# Designing a nanobody against the SIDD carrier domain

The target was the carrier domain of the nonribosomal peptide synthetase SIDD from Beauveria bassiana.

Target sequence: EPETDAEKKLAHAWQLVLASSSPVYKASSFFGLGGDSLRAMKLVSAAREQGLGLTVADIFNNPTLSAMANKSTSIS

Starting nanobody, numbered sequentially along the chain: QVQLQESGGGLVQAGGSLRLSCAASGNTFSRLNMGWYRQAPGKEREFVAAIDSGGIPVYADSVKGRFTISRDNAKNTVYLQMNSLKPEDTAVYYCASLNLGYWGQGTQVTVSS

In silico complex, binder last:
């Protein structure tokens, strides 16, 4: 399960972008849950709305919830 | 199961071009998100480009405008056209299925000045 604030916020953003209420775990893969190029681009915006900065490259380099959250930056 | 085989690597001078191919086995290729990653010696593997099942490409900033990813579902093949190559593009290039987490064995690209 998500543990950090960044992981919890990011899991919410994933669910919005993937249009799914299914649980997101630390080891879940964005692309394994049905993510694609468009949804990755939408995730950048959804994460920003949660206060997290990500690039598209961050998503493709770090596709699991925990790794992606670790690369994200906090924005105000 | 999907098996991925890269080809098209080689030695090229800066400013030159190469086209990489990745042949995929299996009958589900058209539904896969496919990508290219690269790894230079002593560095972490990094994302280069991806193309989803709908043909929508995404590129790393370092290659935008120089590289083009494409796919041919009839041939179960994804391509990476690499133009205006620079020495910093030197790496082993890996084809990947993003959905399934399968990787090819890699093809070496060396760009000399």
């Amino acid at each position: 399960e998500p543990e950090t604030d960044a992981e919890k916020k990011l899991a919410h953003a994933w669910q919005l972008v993937l249009a799914s209420s299914s649980p997101v775990y630390k080891a879940s893969s964005f692309f394994g849950l049905g993510g694609d190029s468009l949804r990755a681009m939408k995730l950048v915006s959804a994460a920003r709305e949660q206060g997290l900065g990500l690039t598209v490259a961050d998503i493709f380099n770090n596709p699991t919830l925990s790794a992606m959250a670790n690369k994200s930056t906090s924005i105000s | 199961q999907v098996q991925l085989q890269e080809s098209g690597g080689g030695l090229v001078q800066a400013g030159g071009s190469l086209r990489l191919s990745c042949a995929a086995s299996g009958n589900t290729f058209s539904r896969l998100n496919m990508g290219w990653y690269r790894q230079a010696p002593g560095k972490e593997r990094e994302f280069v480009a991806a193309i989803d099942s709908g043909g929508i490409p995404v590129y790393a900033d370092s290659v935008k405008g120089r590289f083009t990813i494409s796919r041919d579902n009839a041939k179960n093949t994804v391509y990476l056209q690499m133009n205006s190559l620079k020495p910093e593009d030197t790496a082993v290039y890996y084809c990947a299925s993003l959905n399934l987490g399968y990787w090819g064995q890699g093809t070496q690209v060396t760009v000399s000045s």

All structures and effects described here come from computational predictions, not measurements.

## CDR2 and its neighbors

The first mutant combined N33T, A50Y and D52Q. In CDR1, N33 had hydrogen-bonded to the target's G35 backbone and touched D36. In CDR2, A50 had rested on target F60, while D52 lay against the like-charged D36 and bonded to the S37 backbone. The mutant scored far below the start. No reliable binding mode emerged, perhaps because the larger side chains crowded the interface.

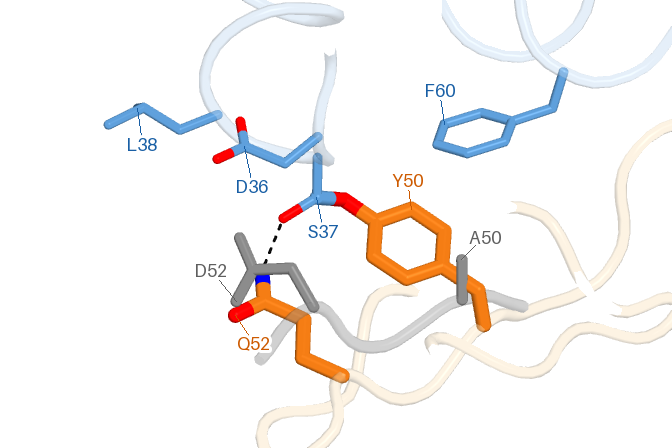
A50Y and D52Q near target D36, S37 and F60, with old side chains gray, new ones orange and target residues blue. Throughout, dashed lines are the polar contacts of just the one model drawn; the description keeps to bonds found in a majority of the models.

Next came I51H, V58Y and L98F. I51 had grazed target S37, V58 had covered S37, V56 and F60, and L98 in CDR3 had met F31 and F60. The set was predicted to be deleterious. F98 kept both aromatic partners, but H51 made no lasting contact and Y58 exchanged S37 and F60 for M41. Binder I56 also left S37, and these losses may have outweighed a new bond from D52 to that serine.

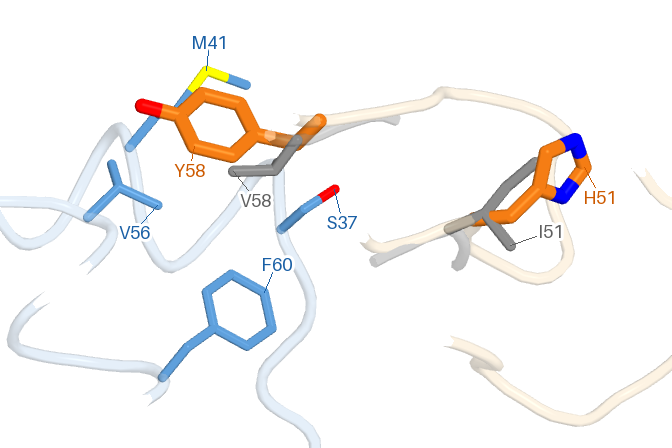
V58Y and I51H with target S37, M41, V56 and F60.

D52E lengthened the acid beside target D36, while V58A trimmed the valine on S37, V56 and F60. This mutant was expected to be a much weaker binder than the start. It could not be docked convincingly, possibly because it kept the charge repulsion while giving up nonpolar surface.

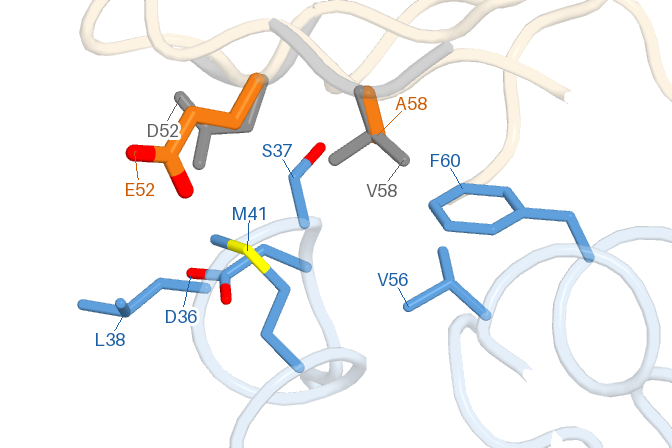
D52E and V58A near target D36, S37, V56 and F60.

## Around the target's G35, D36 and S37

N33M, I56T and N99T replaced the asparagine bonded to target G35, an isoleucine that met S37 through packing and a backbone hydrogen bond, and a CDR3 residue skimming F31 and G32. The mutant scored above the start and became the best design so far. M33 gave up the G35 bond but reached across F31, D36, S37 and F60, and D52 gained a bond to S37. Both threonines kept their predecessors' contacts, so methionine's flexible, nonpolar reach is a plausible explanation, though it was not tested alone.

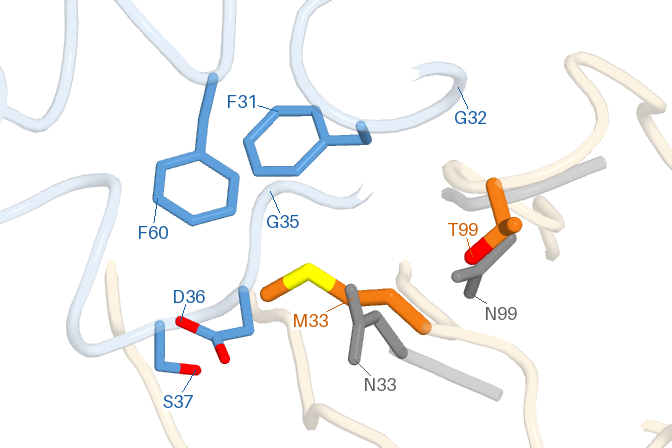
N33M and N99T with target F31, G32, G35, D36, S37 and F60.

M33Q, D52Y and T56R then altered that broadly packed methionine and two CDR2 residues bonded to target S37. They were predicted to destabilize the complex severely. The model found no dependable arrangement. Glutamine is a polar stand-in for methionine, and tyrosine and arginine may have been too large for the space around S37.

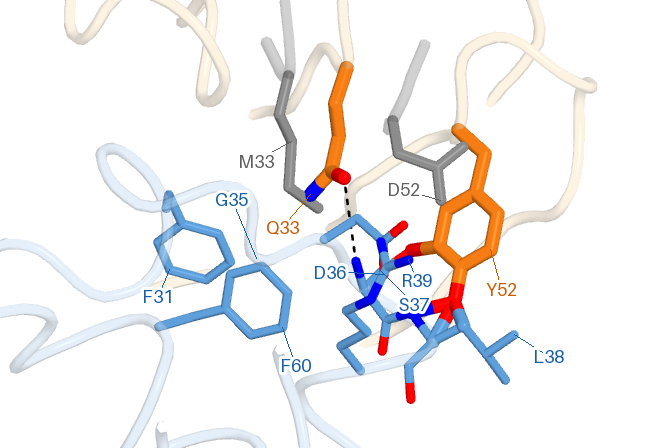
D52Y and M33Q near target F31, D36, S37 and F60.

The same positions, spanning target F31, D36, S37 and F60, were changed to give M33Y, D52T and T56S. The result scored far below the best design so far. Y33 still reached both phenylalanines and bonded to the S37 backbone, but T52 only brushed D36, S56 lost steady contact and binder A50 came off F60. CDR2 appeared to have lost much of its grip.

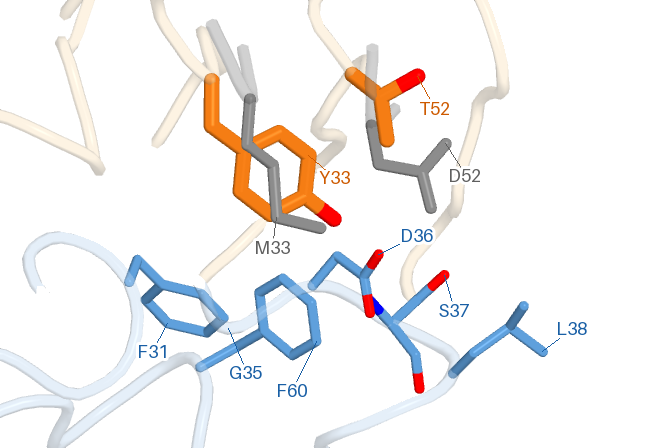
M33Y and D52T with target F31, D36, S37 and F60.

M33S, P57Q and T99S changed the methionine on both target phenylalanines, a proline grazing S37 and the threonine at the edge of F31 and G32. The combination was predicted to be harmful. S33 only skimmed G35 and D36, Q57 had no steady partner, S99 remained marginal and D52 lost a bond to S37. Binder T56 picked up L38 and V58 picked up V56, but these gains probably could not replace methionine's packing.

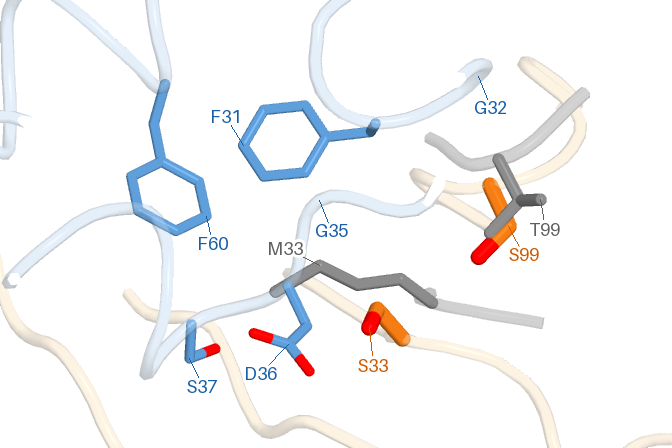
M33S and T99S near target F31, G32, G35, D36 and F60.

## The surface around target F60

T56V, V58Y and L98Q replaced residues lying on target S37, on S37 and F60, and on F31 and F60, respectively. This mutant was expected to be a far weaker binder. With no trustworthy pose, the cause is uncertain, although a polar amide would be a poor substitute for leucine against two aromatic rings.

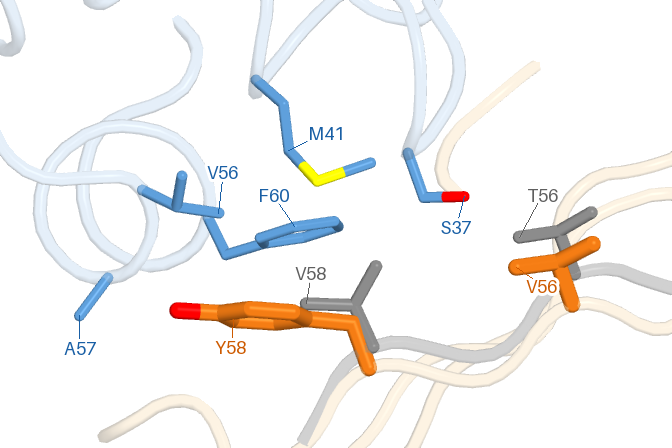
V58Y and T56V with target S37, M41, V56 and F60.

A50G removed the methyl group touching target F60, and T56I restored the original residue beside S37. The pair scored below the best design so far. I56 kept the backbone bond and added packing on L38, whereas G50 lost its contact. That suggests even alanine's small patch on F60 mattered.

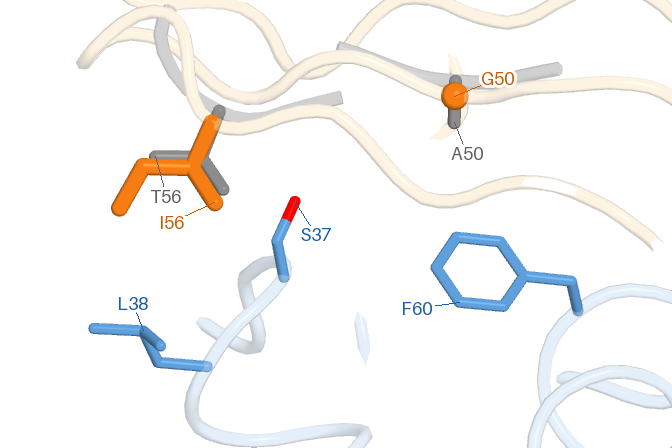
T56I and A50G with target S37, L38 and F60.

## Target D36 and the CDR3 edge

D52N, L98V and T99Q changed the aspartate facing target D36 and S37, the leucine on F31 and F60, and the threonine skimming F31 and G32. Together they were predicted to be beneficial, and all were carried forward.

N52 hydrogen-bonded to D36 and, through its own backbone, to S37. V98 kept both phenylalanines, while Q99 packed on F31 and bonded to the G35 backbone. Binder F47 gained target A57, V58 gained M41, and T56 shifted its packing from S37 to L38. Turning a repelling acid into a similarly sized hydrogen-bond donor probably helped, as may glutamine's longer reach.

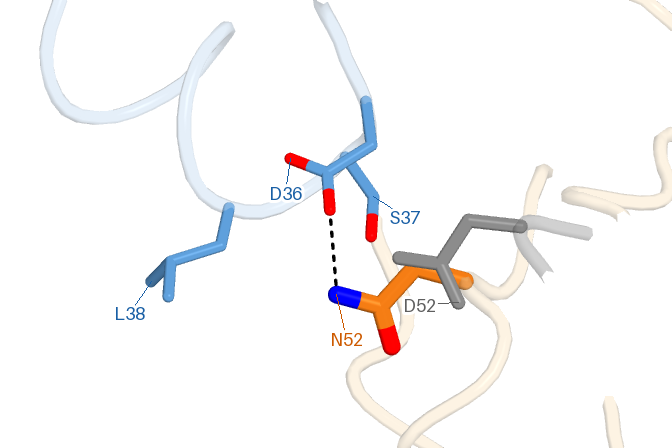
D52N beside target D36, S37 and L38.

V58A, V98Y and Q99H followed. V58 had spanned target S37, M41, V56 and F60, V98 had touched F31 and F60, and Q99 had engaged F31 and G35. The set was predicted to be neutral and was not kept. A58 retained only S37 and M41, Y98 only F60, and H99 no steady partner. The contacts do not explain why these losses were tolerated.

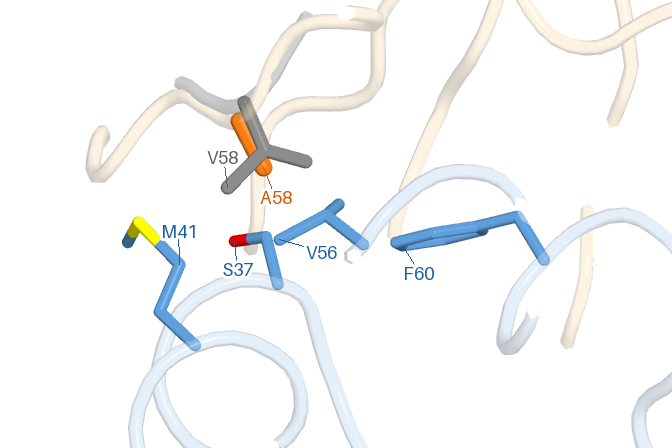
V58A with target S37, M41, V56 and F60.

M33S, V58M and Q99W replaced two broadly packed residues that shared target S37 and F60, along with the glutamine bonded to G35. The mutant scored far below the best design so far. No credible complex formed in the model. Serine probably left a gap, and the larger residues may have fitted poorly.

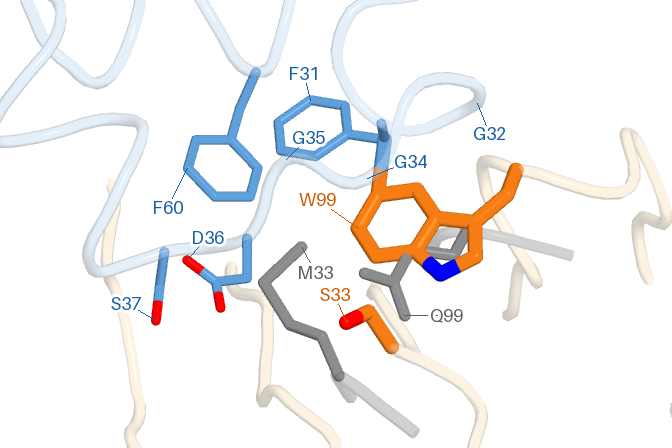
Q99W and M33S near target F31, G35, D36 and F60.

## The rim and center of the interface

T28I changed a CDR1 residue with no steady target contact, and P57I changed one that only grazed target M41. The pair was predicted to be helpful and gave a new best design so far. Neither isoleucine made lasting contact, while binder T56 regained packing on S37 and V98 lost F60. The contacts offer no clear explanation, though a change in loop shape is possible.

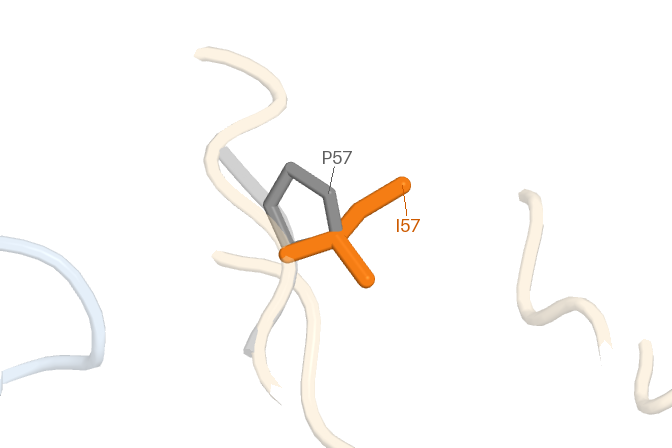
P57I, with no target residue close enough to be drawn.

T56A and V58W altered the threonine on target S37 and L38 and the valine on S37, M41, V56 and F60. They were predicted to destabilize the complex greatly. The nanobody had no convincing placement, perhaps because tryptophan overfilled a site that suited valine.

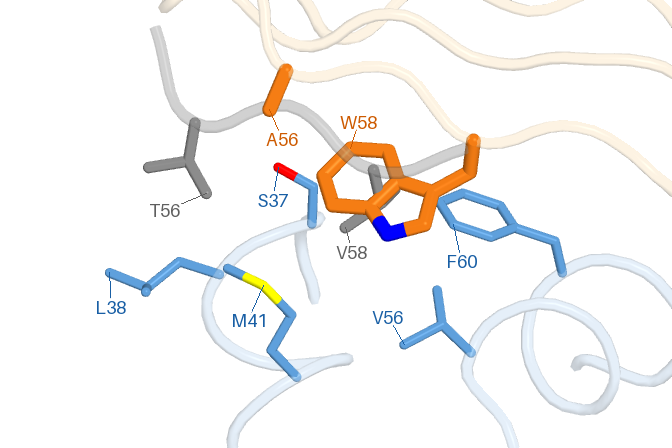
V58W and T56A with target S37, L38, M41, V56 and F60.

A50Y and V98Q replaced small nonpolar contacts with target F60 and F31, respectively. The mutant was expected to be a much weaker binder. Its pose was unresolved, as in the earlier mutants carrying either Y50 or Q98. Crowding at F60 and added polarity at F31 are both plausible causes.

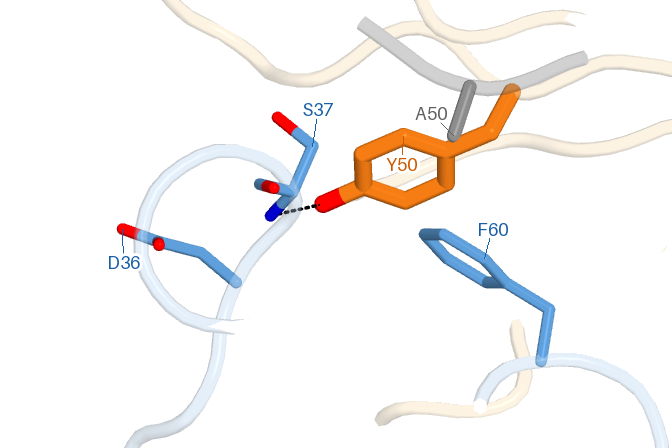
A50Y near target D36, S37 and F60.

N52D, V58Y and Q99N changed the amide bonded to target D36, the valine spanning S37, M41, V56 and F60, and the glutamine bonded to G35. The set was predicted to be strongly deleterious. D52 bonded to S37 but again placed a negative charge beside D36, Y58 kept only V56 and F60, and the shorter N99 missed G35. Binder M33 also lost S37, F47 lost A57 and T56 lost its backbone bond, suggesting that the wider interface had loosened.

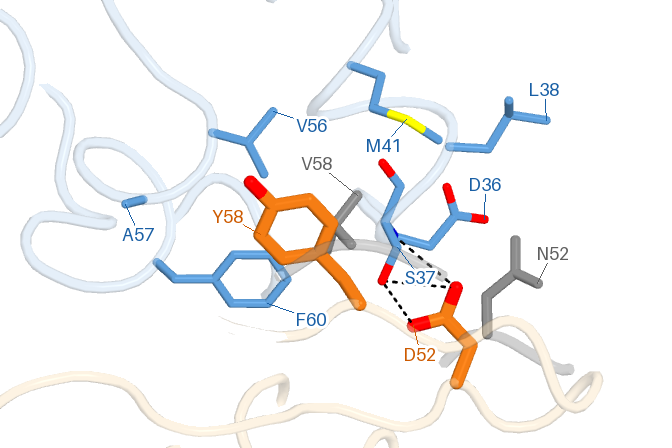
V58Y and N52D with target D36, S37, M41, V56 and F60.

## What the target wants from a binder

The best design overall carried T28I, N33M, D52N, I56T, P57I, L98V and N99Q. It scored far above the start, with a confidently predicted interface.

Final sequence: QVQLQESGGGLVQAGGSLRLSCAASGNIFSRLMMGWYRQAPGKEREFVAAINSGGTIVYADSVKGRFTISRDNAKNTVYLQMNSLKPEDTAVYYCASVQLGYWGQGTQVTVSS

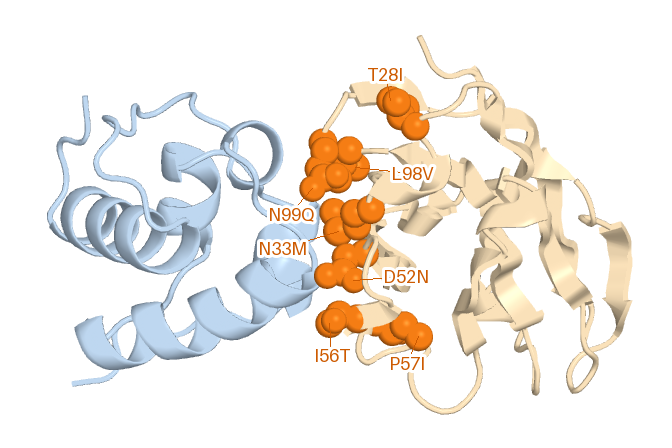
The final complex, with the target pale blue, the binder pale orange and side chains that differ from the start as orange spheres.

The predictions favor close, largely nonpolar packing on the target's F31 and F60. On the binder, that means flexible methionine at 33, small alanine at 50 and compact valines at 58 and 98. The framework residues Y37 and F47, which were never varied, also packed on F60 and hydrogen-bonded to the F60 backbone and N61, respectively.

Along the target's G35 to S37 stretch, the predictions favor neutral hydrogen-bonding partners. Binder N52 paired with D36, Q99 reached the G35 backbone, and the backbones of N52 and T56 held S37. Q99 appeared less essential, since a mutant lacking it scored about the same.

The predictions argue against an acid or a bulky residue at binder position 52, tyrosine or glycine at 50, anything larger than valine at 58, small polar residues at 33 and glutamine at 98. Because every mutant combined several substitutions, these preferences remain inferences from the overall pattern.